# Changing a nanobody against an SRPBCC domain-containing protein

The starting design is a 121-residue nanobody that has no reliably predicted way of sitting on its target, an SRPBCC domain-containing protein from the Bacteroidota/Chlorobiota group. All structures and binding effects here are computed, and none is measured.

Target sequence: MADINHRITIKASAKKIYELIATKEGIQKWLTKEDGWKIKGKENLGDTLLFYFGENHHEMRVSKLETNKEVKWDCTVGHPEWIGTSVTFIIESKGDENILHFAHKGWTKQTNFFKQCNQVWEGSLIDIKNVVEAK

Starting nanobody: QVQLVESGGGLVQAGDSLRLSCAASGLRPESAIMGWFRQAPGREREFVASIRGNGDSDYGTDSVKGRFAISRDNAKNTMYLQMNSLKPEDTAVYYCAALQLYLFRPGRVYWGQGTQVTVSS

Folding the sequences together gives this model.
Amino acid sequence: MADINHRITIKASAKKIYELIATKEGIQKWLTKEDGWKIKGKENLGDTLLFYFGENHHEMRVSKLETNKEVKWDCTVGHPEWIGTSVTFIIESKGDENILHFAHKGWTKQTNFFKQCNQVWEGSLIDIKNVVEAK
Amino acid sequence: QVQLVESGGGLVQAGDSLRLSCAASGLRPESAIMGWFRQAPGREREFVASIRGNGDSDYGTDSVKGRFAISRDNAKNTMYLQMNSLKPEDTAVYYCAALQLYLFRPGRVYWGQGTQVTVSS
């Protein structure tokens, strides 16, 4: 079992960060830039978010939703290496700033695709920071 | 549509320095690996250096590693190759390359058109 872990310090409120990771509108601002994804479904606890890329999609069940603190998605449909994994975002307050802790847990092997996703997720956190810190 | 445009090539003397630039458009720099390759007449294209979105770099040979330095400015979506202590054997067309990475599909490679570097003795 292998996990992807990243963290980034963001000069913005926990509420603004949470809105970017917990809502379809927010996620679209950073996740779909270059990949051409469309996001459908619902973002409430127990609901499924559907991330479309052309004819393919991933289904991510919202398994944890703690306002301004944590969002968790479980992959139930999609790429074979993603199925059974979970994506977590945890917001930790640190003075005037917040630390966004990211994990993509439960990979069975560190494949080339795992390594690719590891790098893309790191860039995604930078994208989240840039979006939320912009005017 | 990703485009890569090299600049900074030219004719220099052995021992001189030269800085190549590669301006990217349409590339997400944080999730891309960028690099330089070179091809001298009659030879195969060879890896020179690469740099990840986080700044980690790799070099093709020890000779290059000691003389060349790769860097990138993600805000400008531009990569650089600082070439010091140039030798005639560094004469080649230098190509910028980028590997755009994705969460759901294989990465895609893009190439620039190349810039000539000529080092006279």
């Amino acid at each position: 079992m292998a996990d992807i872990n990243h963290r980034i310090t963001i000069k913005a409120s926990a509420k603004k960060i949470y809105e970017l990771i917990a809502t379809k509108e927010g996620i679209q601002k950073w996740l779909t830039k270059e990949d051409g994804w469309k996001i459908k479904g619902k973002e409430n606890l127990g609901d499924t978010l559907l991330f479309y890329f052309g004819e393919n999609h991933h289904e991510m069940r919202v398994s944890k939703l703690e306002t301004n603190k944590e969002v968790k998605w479980d992959c139930t449909v999609g790429h074979p290496e993603w199925i059974g994994t979970s994506v977590t975002f945890i917001i930790e307050s640190k003075g005037d700033e917040n630390i966004l802790h990211f994990a993509h847990k439960g990979w069975t092997k560190q494949t080339n695709f795992f390594k690719q996703c590891n790098q893309v997720w790191e860039g995604s956190l930078i994208d989240i920071k840039n979006v939320v810190e912009a005017k | 549509q990703v485009q890569l445009v090299e600049s900074g090539g030219g004719l220099v003397q052995a021992g001189d320095s030269l800085r190549l630039s590669c301006a990217a458009s349409g590339l997400r720099p944080e999730s891309a690996i960028m690099g330089w390759f070179r091809q001298a007449p009659g030879r195969e294209r060879e890896f020179v250096a690469s740099i990840r979105g986080n700044g980690d770099s790799d070099y093709g040979t020890d000779s290059v590693k000691g003389r060349f330095a790769i860097s990138r400015d993600n805000a400008k979506n531009t990569m650089y190759l600082q070439m010091n202590s140039l030798k005639p054997e560094d004469t080649a067309v230098y190509y910028c390359a980028a590997l755009q990475l994705y969460l759901f599909r294989p990465g895609r490679v893009y190439w620039g058109q190349g810039t000539q570097v000529t080092v006279s003795s």

Residues are numbered sequentially along each chain, not by an antibody scheme. Each variant is made from the parent sequence, meaning the best design so far, and its changes lie in the binding loops CDR1, CDR2 and CDR3.

1. Against the starting design, the Y102→L/L103→P/R105→K variant loses on predicted affinity. These CDR3 changes remove an aromatic ring, restrict the backbone with proline and exchange one positive side chain for another. Neither design settles into a dependable pose, so contacts cannot explain the loss. The parent sequence stays.

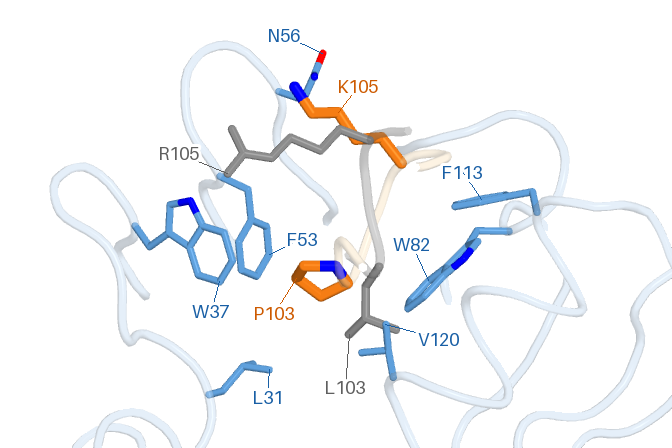
L103→P and R105→K are shown with old side chains in gray, new ones in orange and target residues, including L31, F53, W82 and V120, in blue. Only one of the repeated predictions is pictured each time, with dashes for its possible hydrogen bonds; the text counts only contacts that most of the models share.

2. If N54→D is applied to the binder, binding is predicted to go down. The change puts a negative charge in CDR2 with little difference in size. With no trustworthy placement before or after, the loss cannot be tied to a target residue, and the change is dropped.

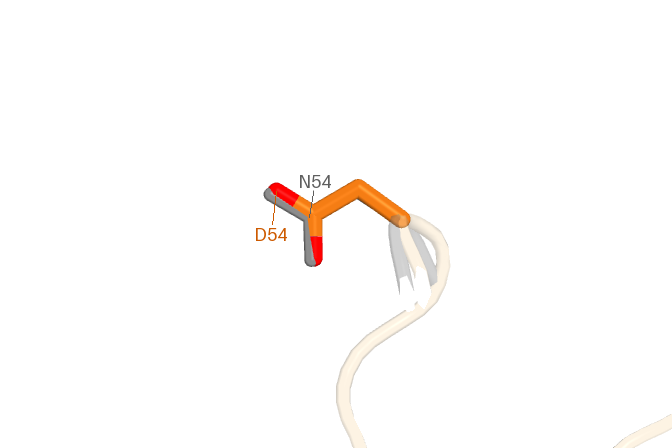
N54→D is shown with the old binder laid onto the new pose and no target residue near enough to draw.

3. Set beside the parent sequence, the L101→V/F104→W variant is expected to bind more weakly. One CDR3 side chain shrinks and another grows, both remaining hydrophobic. The pose is still uncertain and offers no explanation, and neither change is kept.

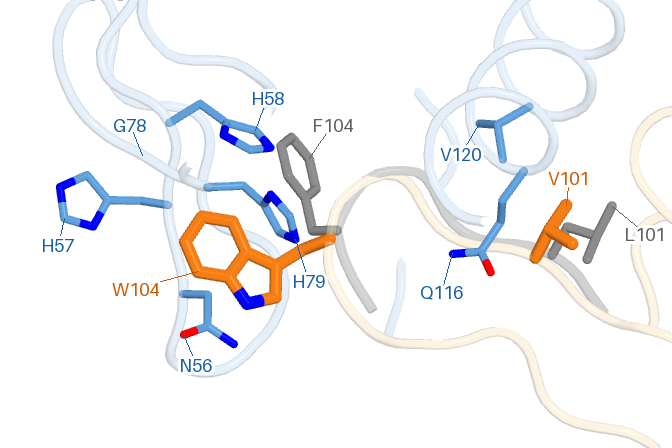
L101→V and F104→W appear with target residues including N56, H58, H79, Q116 and V120.

4. Against the parent sequence, the E30→T variant wins on predicted affinity by a wide margin. The binder now has a well-defined pose. Its T30, in CDR1, rests against the target's helical residues G123, I126 and D127, hydrogen bonding to D127 and to the backbone of G123. A likely reading is that glutamate is too long for this spot and is repelled by D127, whereas threonine offers a compact, neutral hydrogen-bond donor. This variant becomes the parent sequence.

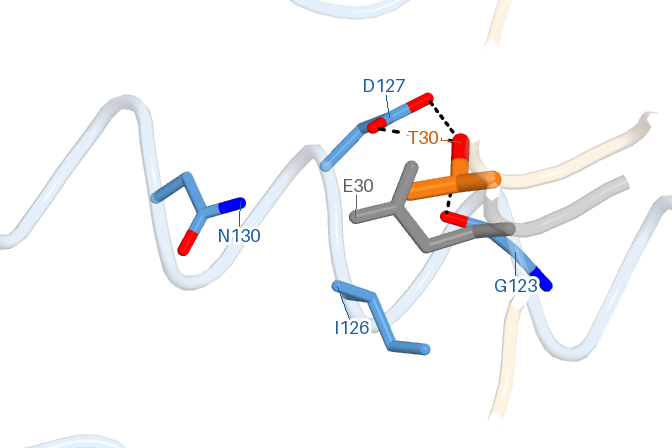
E30→T is shown with target residues G123, I126, D127 and N130.

5. With R28→Y/F104→N applied, predicted binding stays about flat. In CDR1, R28 touches target T32, forms a salt bridge with D127 and hydrogen bonds to S124 and the W30 backbone. Y28 instead lies along target T32, K33 and E34, bonding to the K33 and E34 backbones. In CDR3, N104 still meets target F53, adds a bond to its backbone and trades H58 for N56. The binder's L103 backbone also gains a bond to target H58, and its R105 a salt bridge to target E34. Gains and losses may cancel, and the parent sequence stays.

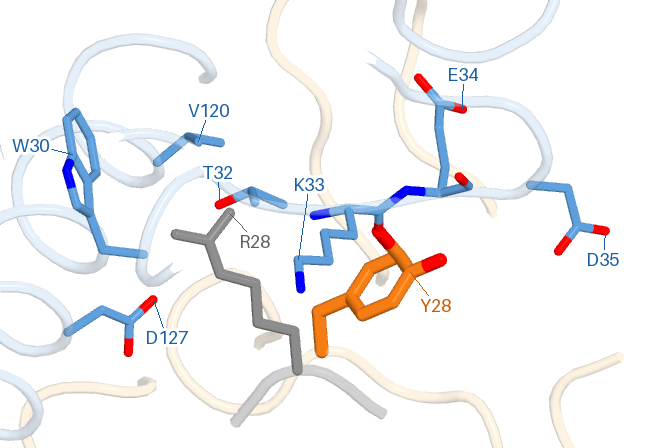
R28→Y is shown with target residues including W30, T32, K33, E34 and D127.

6. Compared with the parent sequence, the R28→Y/G53→Y/N54→T variant is predicted to bind tighter. Y28 gives up the arginine's contacts to lie against target K33 and E34, bonding to the K33 backbone. In CDR2, Y53 reaches target I126 where glycine has no steady partner, while T54 loses the asparagine's hydrogen bond to target E122 and only grazes E122 and I126. Binder R105 gains a salt bridge to target E34. Covering the hydrophobic I126 plausibly helps, but no change is isolated. All three are carried forward.

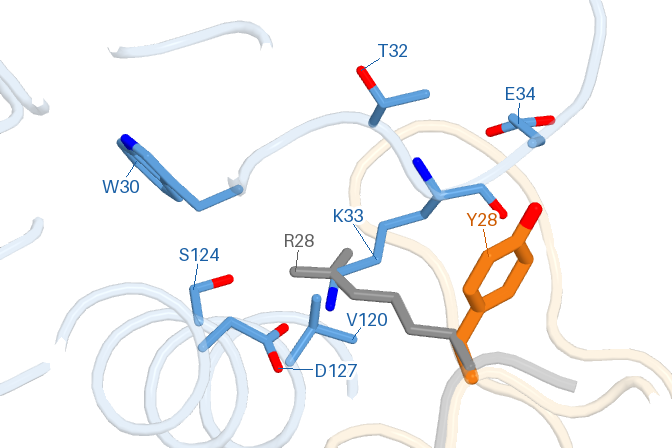
R28→Y appears with target residues including T32, K33, E34, S124 and D127.

7. Against this new parent sequence, the T30→N/P106→L variant loses on computed affinity. N30 keeps the threonine's target neighbors and the bond to D127, but loses the bond to the G123 backbone. Binder position 106 only brushes target Q116 either way. The missing bond may outweigh new ones from binder Y53 to target E122 and the Q119 backbone, though removing proline could also loosen CDR3. Both changes are dropped.

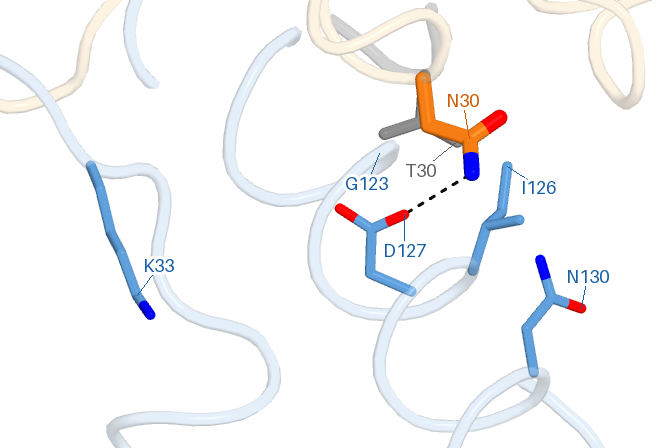
T30→N is shown with target residues K33, G123, I126, D127 and N130.

8. If S31→N/R52→Y/R105→G is applied, binding is expected to fall sharply. N31 meets target V120 as serine does, and Y52 in CDR2 makes fuller contact with target Q119 than arginine. G105 keeps its backbone bond to target Q116 but loses the contact and salt bridge with E34, and binder G107 loses its own bond to Q116. A more flexible CDR3 is one possible cause, but the three effects cannot be separated. The parent sequence stays.

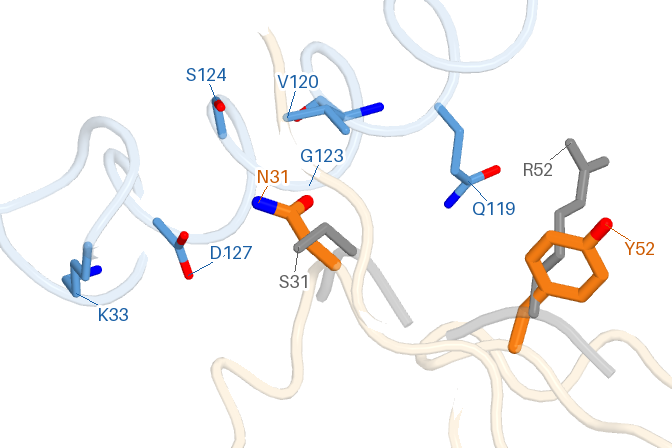
S31→N and R52→Y appear with target residues including Q119, V120 and G123.

9. The Y28→L/I33→V/G107→L variant and the parent sequence are predicted to bind about the same. L28 keeps contact with target E34 but lets go of K33 and its backbone. Binder position 33, in CDR1, remains at the fringe of target Q119, and L107 loses the glycine's backbone bond to target Q116. The tie suggests that these particular bonds are dispensable. Nothing is carried forward.

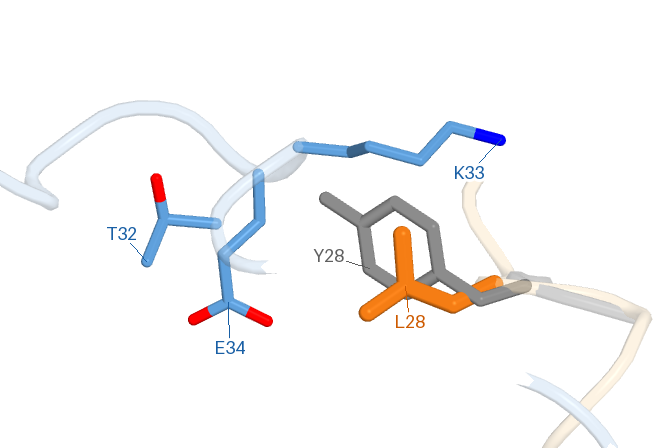
Y28→L is shown with target residues T32, K33 and E34.

10. Against the parent sequence, the Y28→D/L103→I variant loses heavily on predicted affinity. D28 forms a salt bridge with target K33, but leaves E34 and brings its negative charge near D127. Binder T30 also loses its bond to the target's G123 backbone. I103 keeps the leucine's target partners, W82, C117, V120 and W121. Repulsion that disturbs CDR1 is a reasonable inference, although isoleucine's different branching may contribute. Neither change is kept.

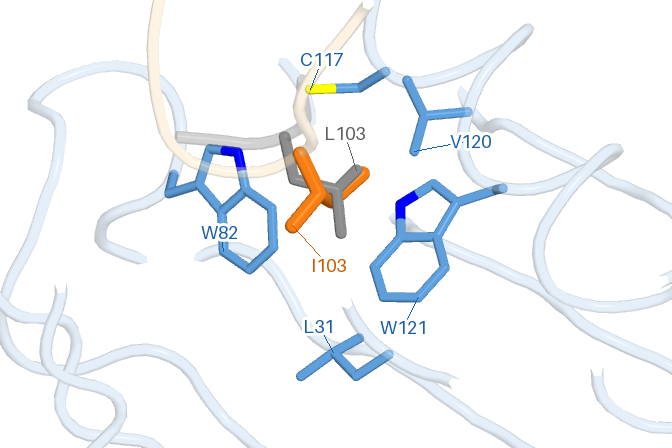
L103→I is shown with target residues L31, W82, C117, V120 and W121.

11. With R52→G/L101→W applied, computed binding drops steeply. In the parent sequence, R52 only skims target Q119, while L101 lies against Q116 and Q119. The variant can no longer be placed reliably. Tryptophan may be too bulky beside this helix, or glycine may unsettle CDR2, but there are no new contacts to decide between them. The parent sequence stays.

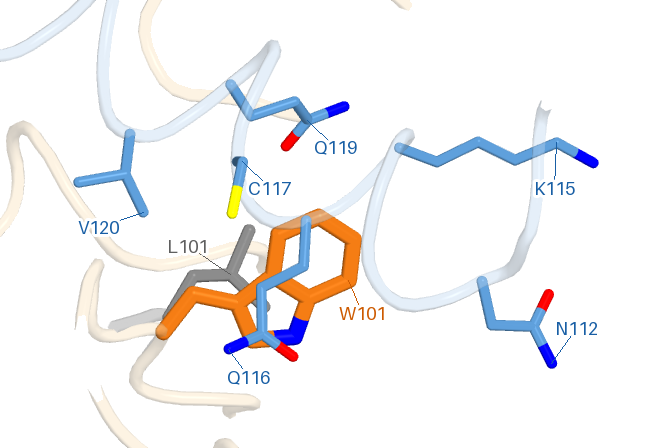
L101→W appears with target residues including K115, Q116, Q119 and V120.

12. Next to the parent sequence, the S31→D/Y102→K/L103→G variant is predicted to bind far more weakly. Beforehand, binder S31 touches target V120, binder Y102 meets target E34 and bonds through its backbone to Q116, and binder L103 sits among target W82, C117, V120 and W121. Afterward, no dependable pose remains. Emptying that hydrophobic pocket is probably costly, though the new charges may share the blame. All three changes are dropped.

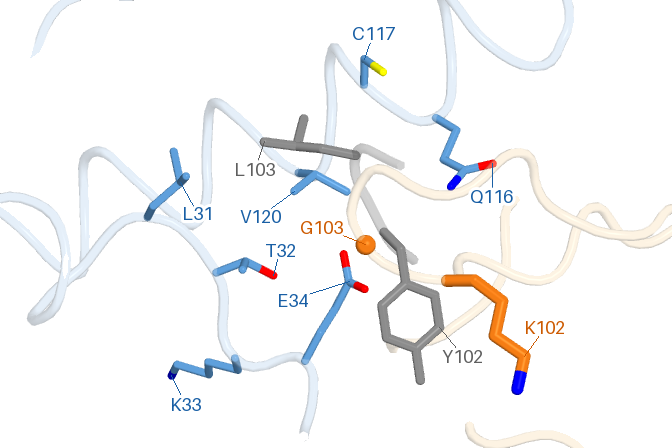
L103→G and Y102→K are shown with target residues including L31, E34, Q116, C117 and V120.

13. Against the parent sequence, the F104→Y/G107→R variant roughly ties on predicted affinity. Y104 keeps target F53 and H58 but exchanges W82 for the polar N56, a plausible neighbor for a hydroxyl group. R107 loses the backbone bond to target Q116, while binder R105 gains a bond to the target's D35 backbone. Position 104 appears to tolerate some polarity. The parent sequence is unchanged.

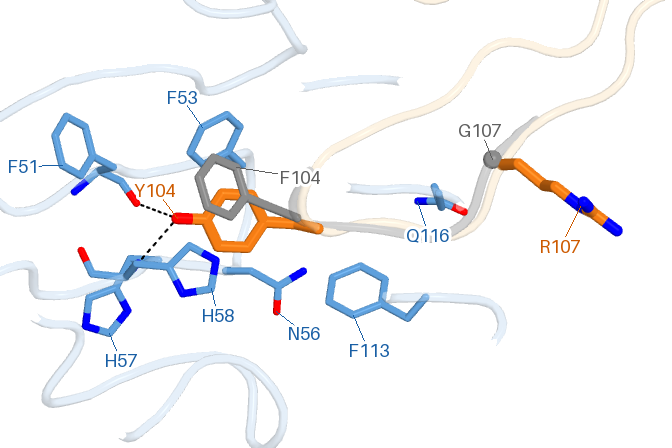
F104→Y and G107→R appear with target residues including F53, N56, H58 and Q116.

14. If G107→R is applied alone, binding is expected to stay about level. The glycine's backbone bond to target Q116 again gives way to a glancing contact. Because this change is isolated, it is better evidence that the binder can spare that bond and accommodate a large side chain here. The parent sequence keeps G107.

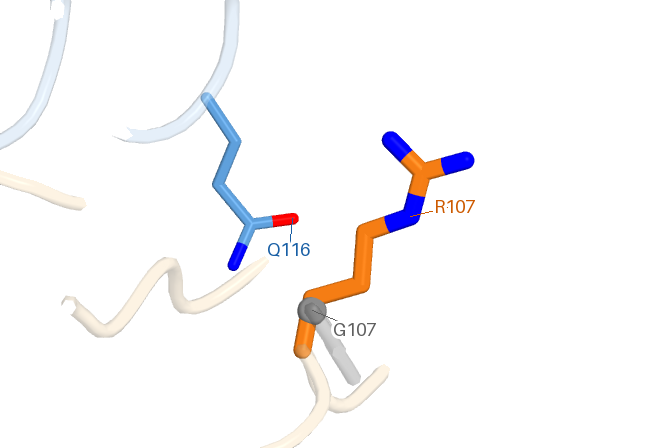
G107→R is shown with target residue Q116.

15. Compared with the parent sequence, the L103→F/R105→E variant is predicted to bind tighter. F103 retains target W82, V120 and W121, leaves C117, reaches L31 and F53, and bonds through its backbone to H58. E105 loses the salt bridge to target E34 but keeps its backbone bond to Q116. Nearby, binder Y102 shifts from target E34 to W37, and binder F104 leaves target W82 and gains N56 and H79. The larger ring probably fills the aromatic pocket better, although its effect is not separated from the charge reversal. Both changes are carried forward.

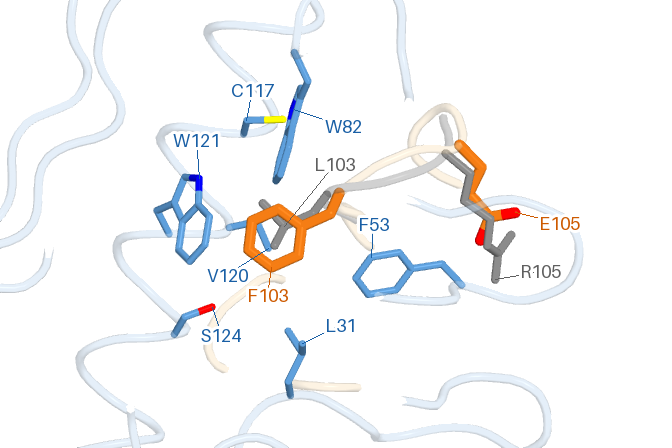
L103→F and R105→E are shown with target residues including L31, F53, W82, V120 and W121.

16. Against the updated parent sequence, the Y53→L/Y102→L variant loses by a wide margin on computed affinity. L53 still covers target I126. L102 keeps the backbone bond to target Q116 but loses W37. Binder S31 also loses target V120, while binder F103 gains C117. Aromatic contact with W37 may matter, which would fit the loss in variant 1, but Y102→L has company both times. The parent sequence stays.

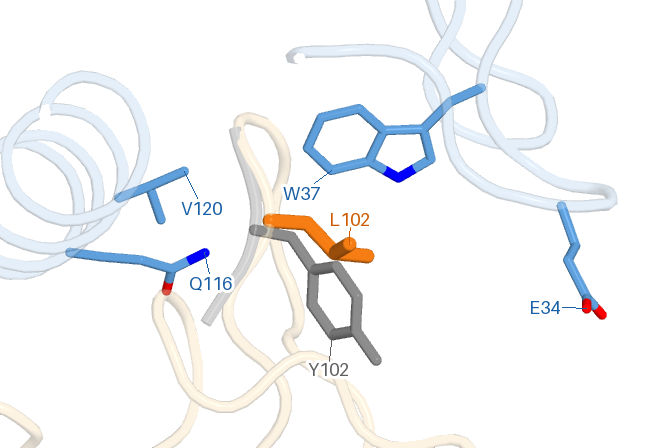
Y102→L appears with target residues E34, W37, Q116 and V120.

17. With F103→H/F104→Y applied, predicted binding goes far down. The parent sequence holds F103 in the hydrophobic pocket and F104 against target N56, H58 and H79, whereas the variant has no reliable placement. Since F104→Y is tolerated in variant 13, albeit in a different background, the polar histidine is the likelier cause. Neither change is kept.

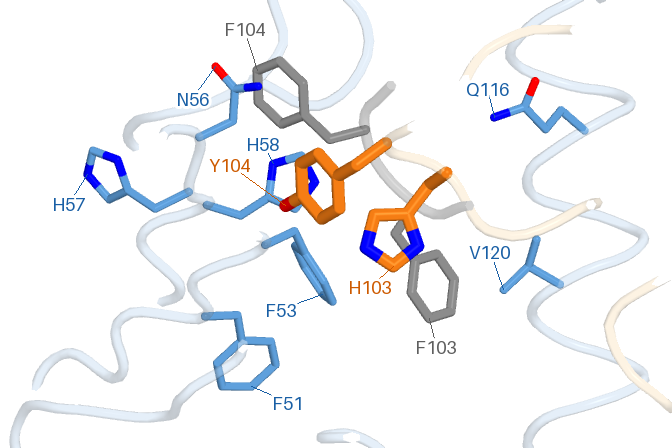
F103→H and F104→Y are shown with the variant laid onto the earlier design's pose, near target residues including F53, N56, H58 and V120.

The best design overall is variant 15, which carries R28→Y/E30→T/G53→Y/N54→T/L103→F/R105→E. It is predicted to bind far better than the starting design, and its interface is modelled with confidence.

Final nanobody: QVQLVESGGGLVQAGDSLRLSCAASGLYPTSAIMGWFRQAPGREREFVASIRYTGDSDYGTDSVKGRFAISRDNAKNTMYLQMNSLKPEDTAVYYCAALQLYFFEPGRVYWGQGTQVTVSS

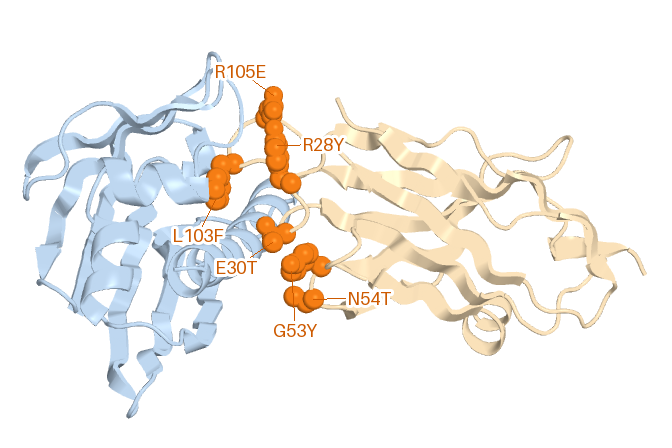
The whole final complex is shown with the target in pale blue, the binder in pale orange and side chains that differ from the start as orange spheres.

The predictions favor a binder that holds the target's helical surface with CDR1 and fills the neighboring pocket with CDR3. The clearest evidence is for threonine at binder position 30, small and able to hydrogen bond to target D127 and the G123 backbone. At binder position 103 they favor a large hydrophobic side chain, with phenylalanine in the best design sitting among target L31, F53, W82, V120 and W121.

The supporting positions are judged from combined changes, so they are less certain. The favored binder has tyrosines at 28, 53 and 102, facing target K33 and E34, target I126 and target W37 respectively. It keeps the small S31 by target V120, the medium-sized L101 by target Q116 and Q119, and CDR3 backbone bonds to Q116. Binder positions 104 and 107 appear more tolerant, position 28 also accepts leucine, and position 105 need not be positive.

The predictions argue against negative charge at binder positions 28 and 30, near target D127, and against glycine, proline or histidine at 103. They also suggest caution about adding bulk at 101, replacing R52, or removing the aromatic rings at 53 and 102.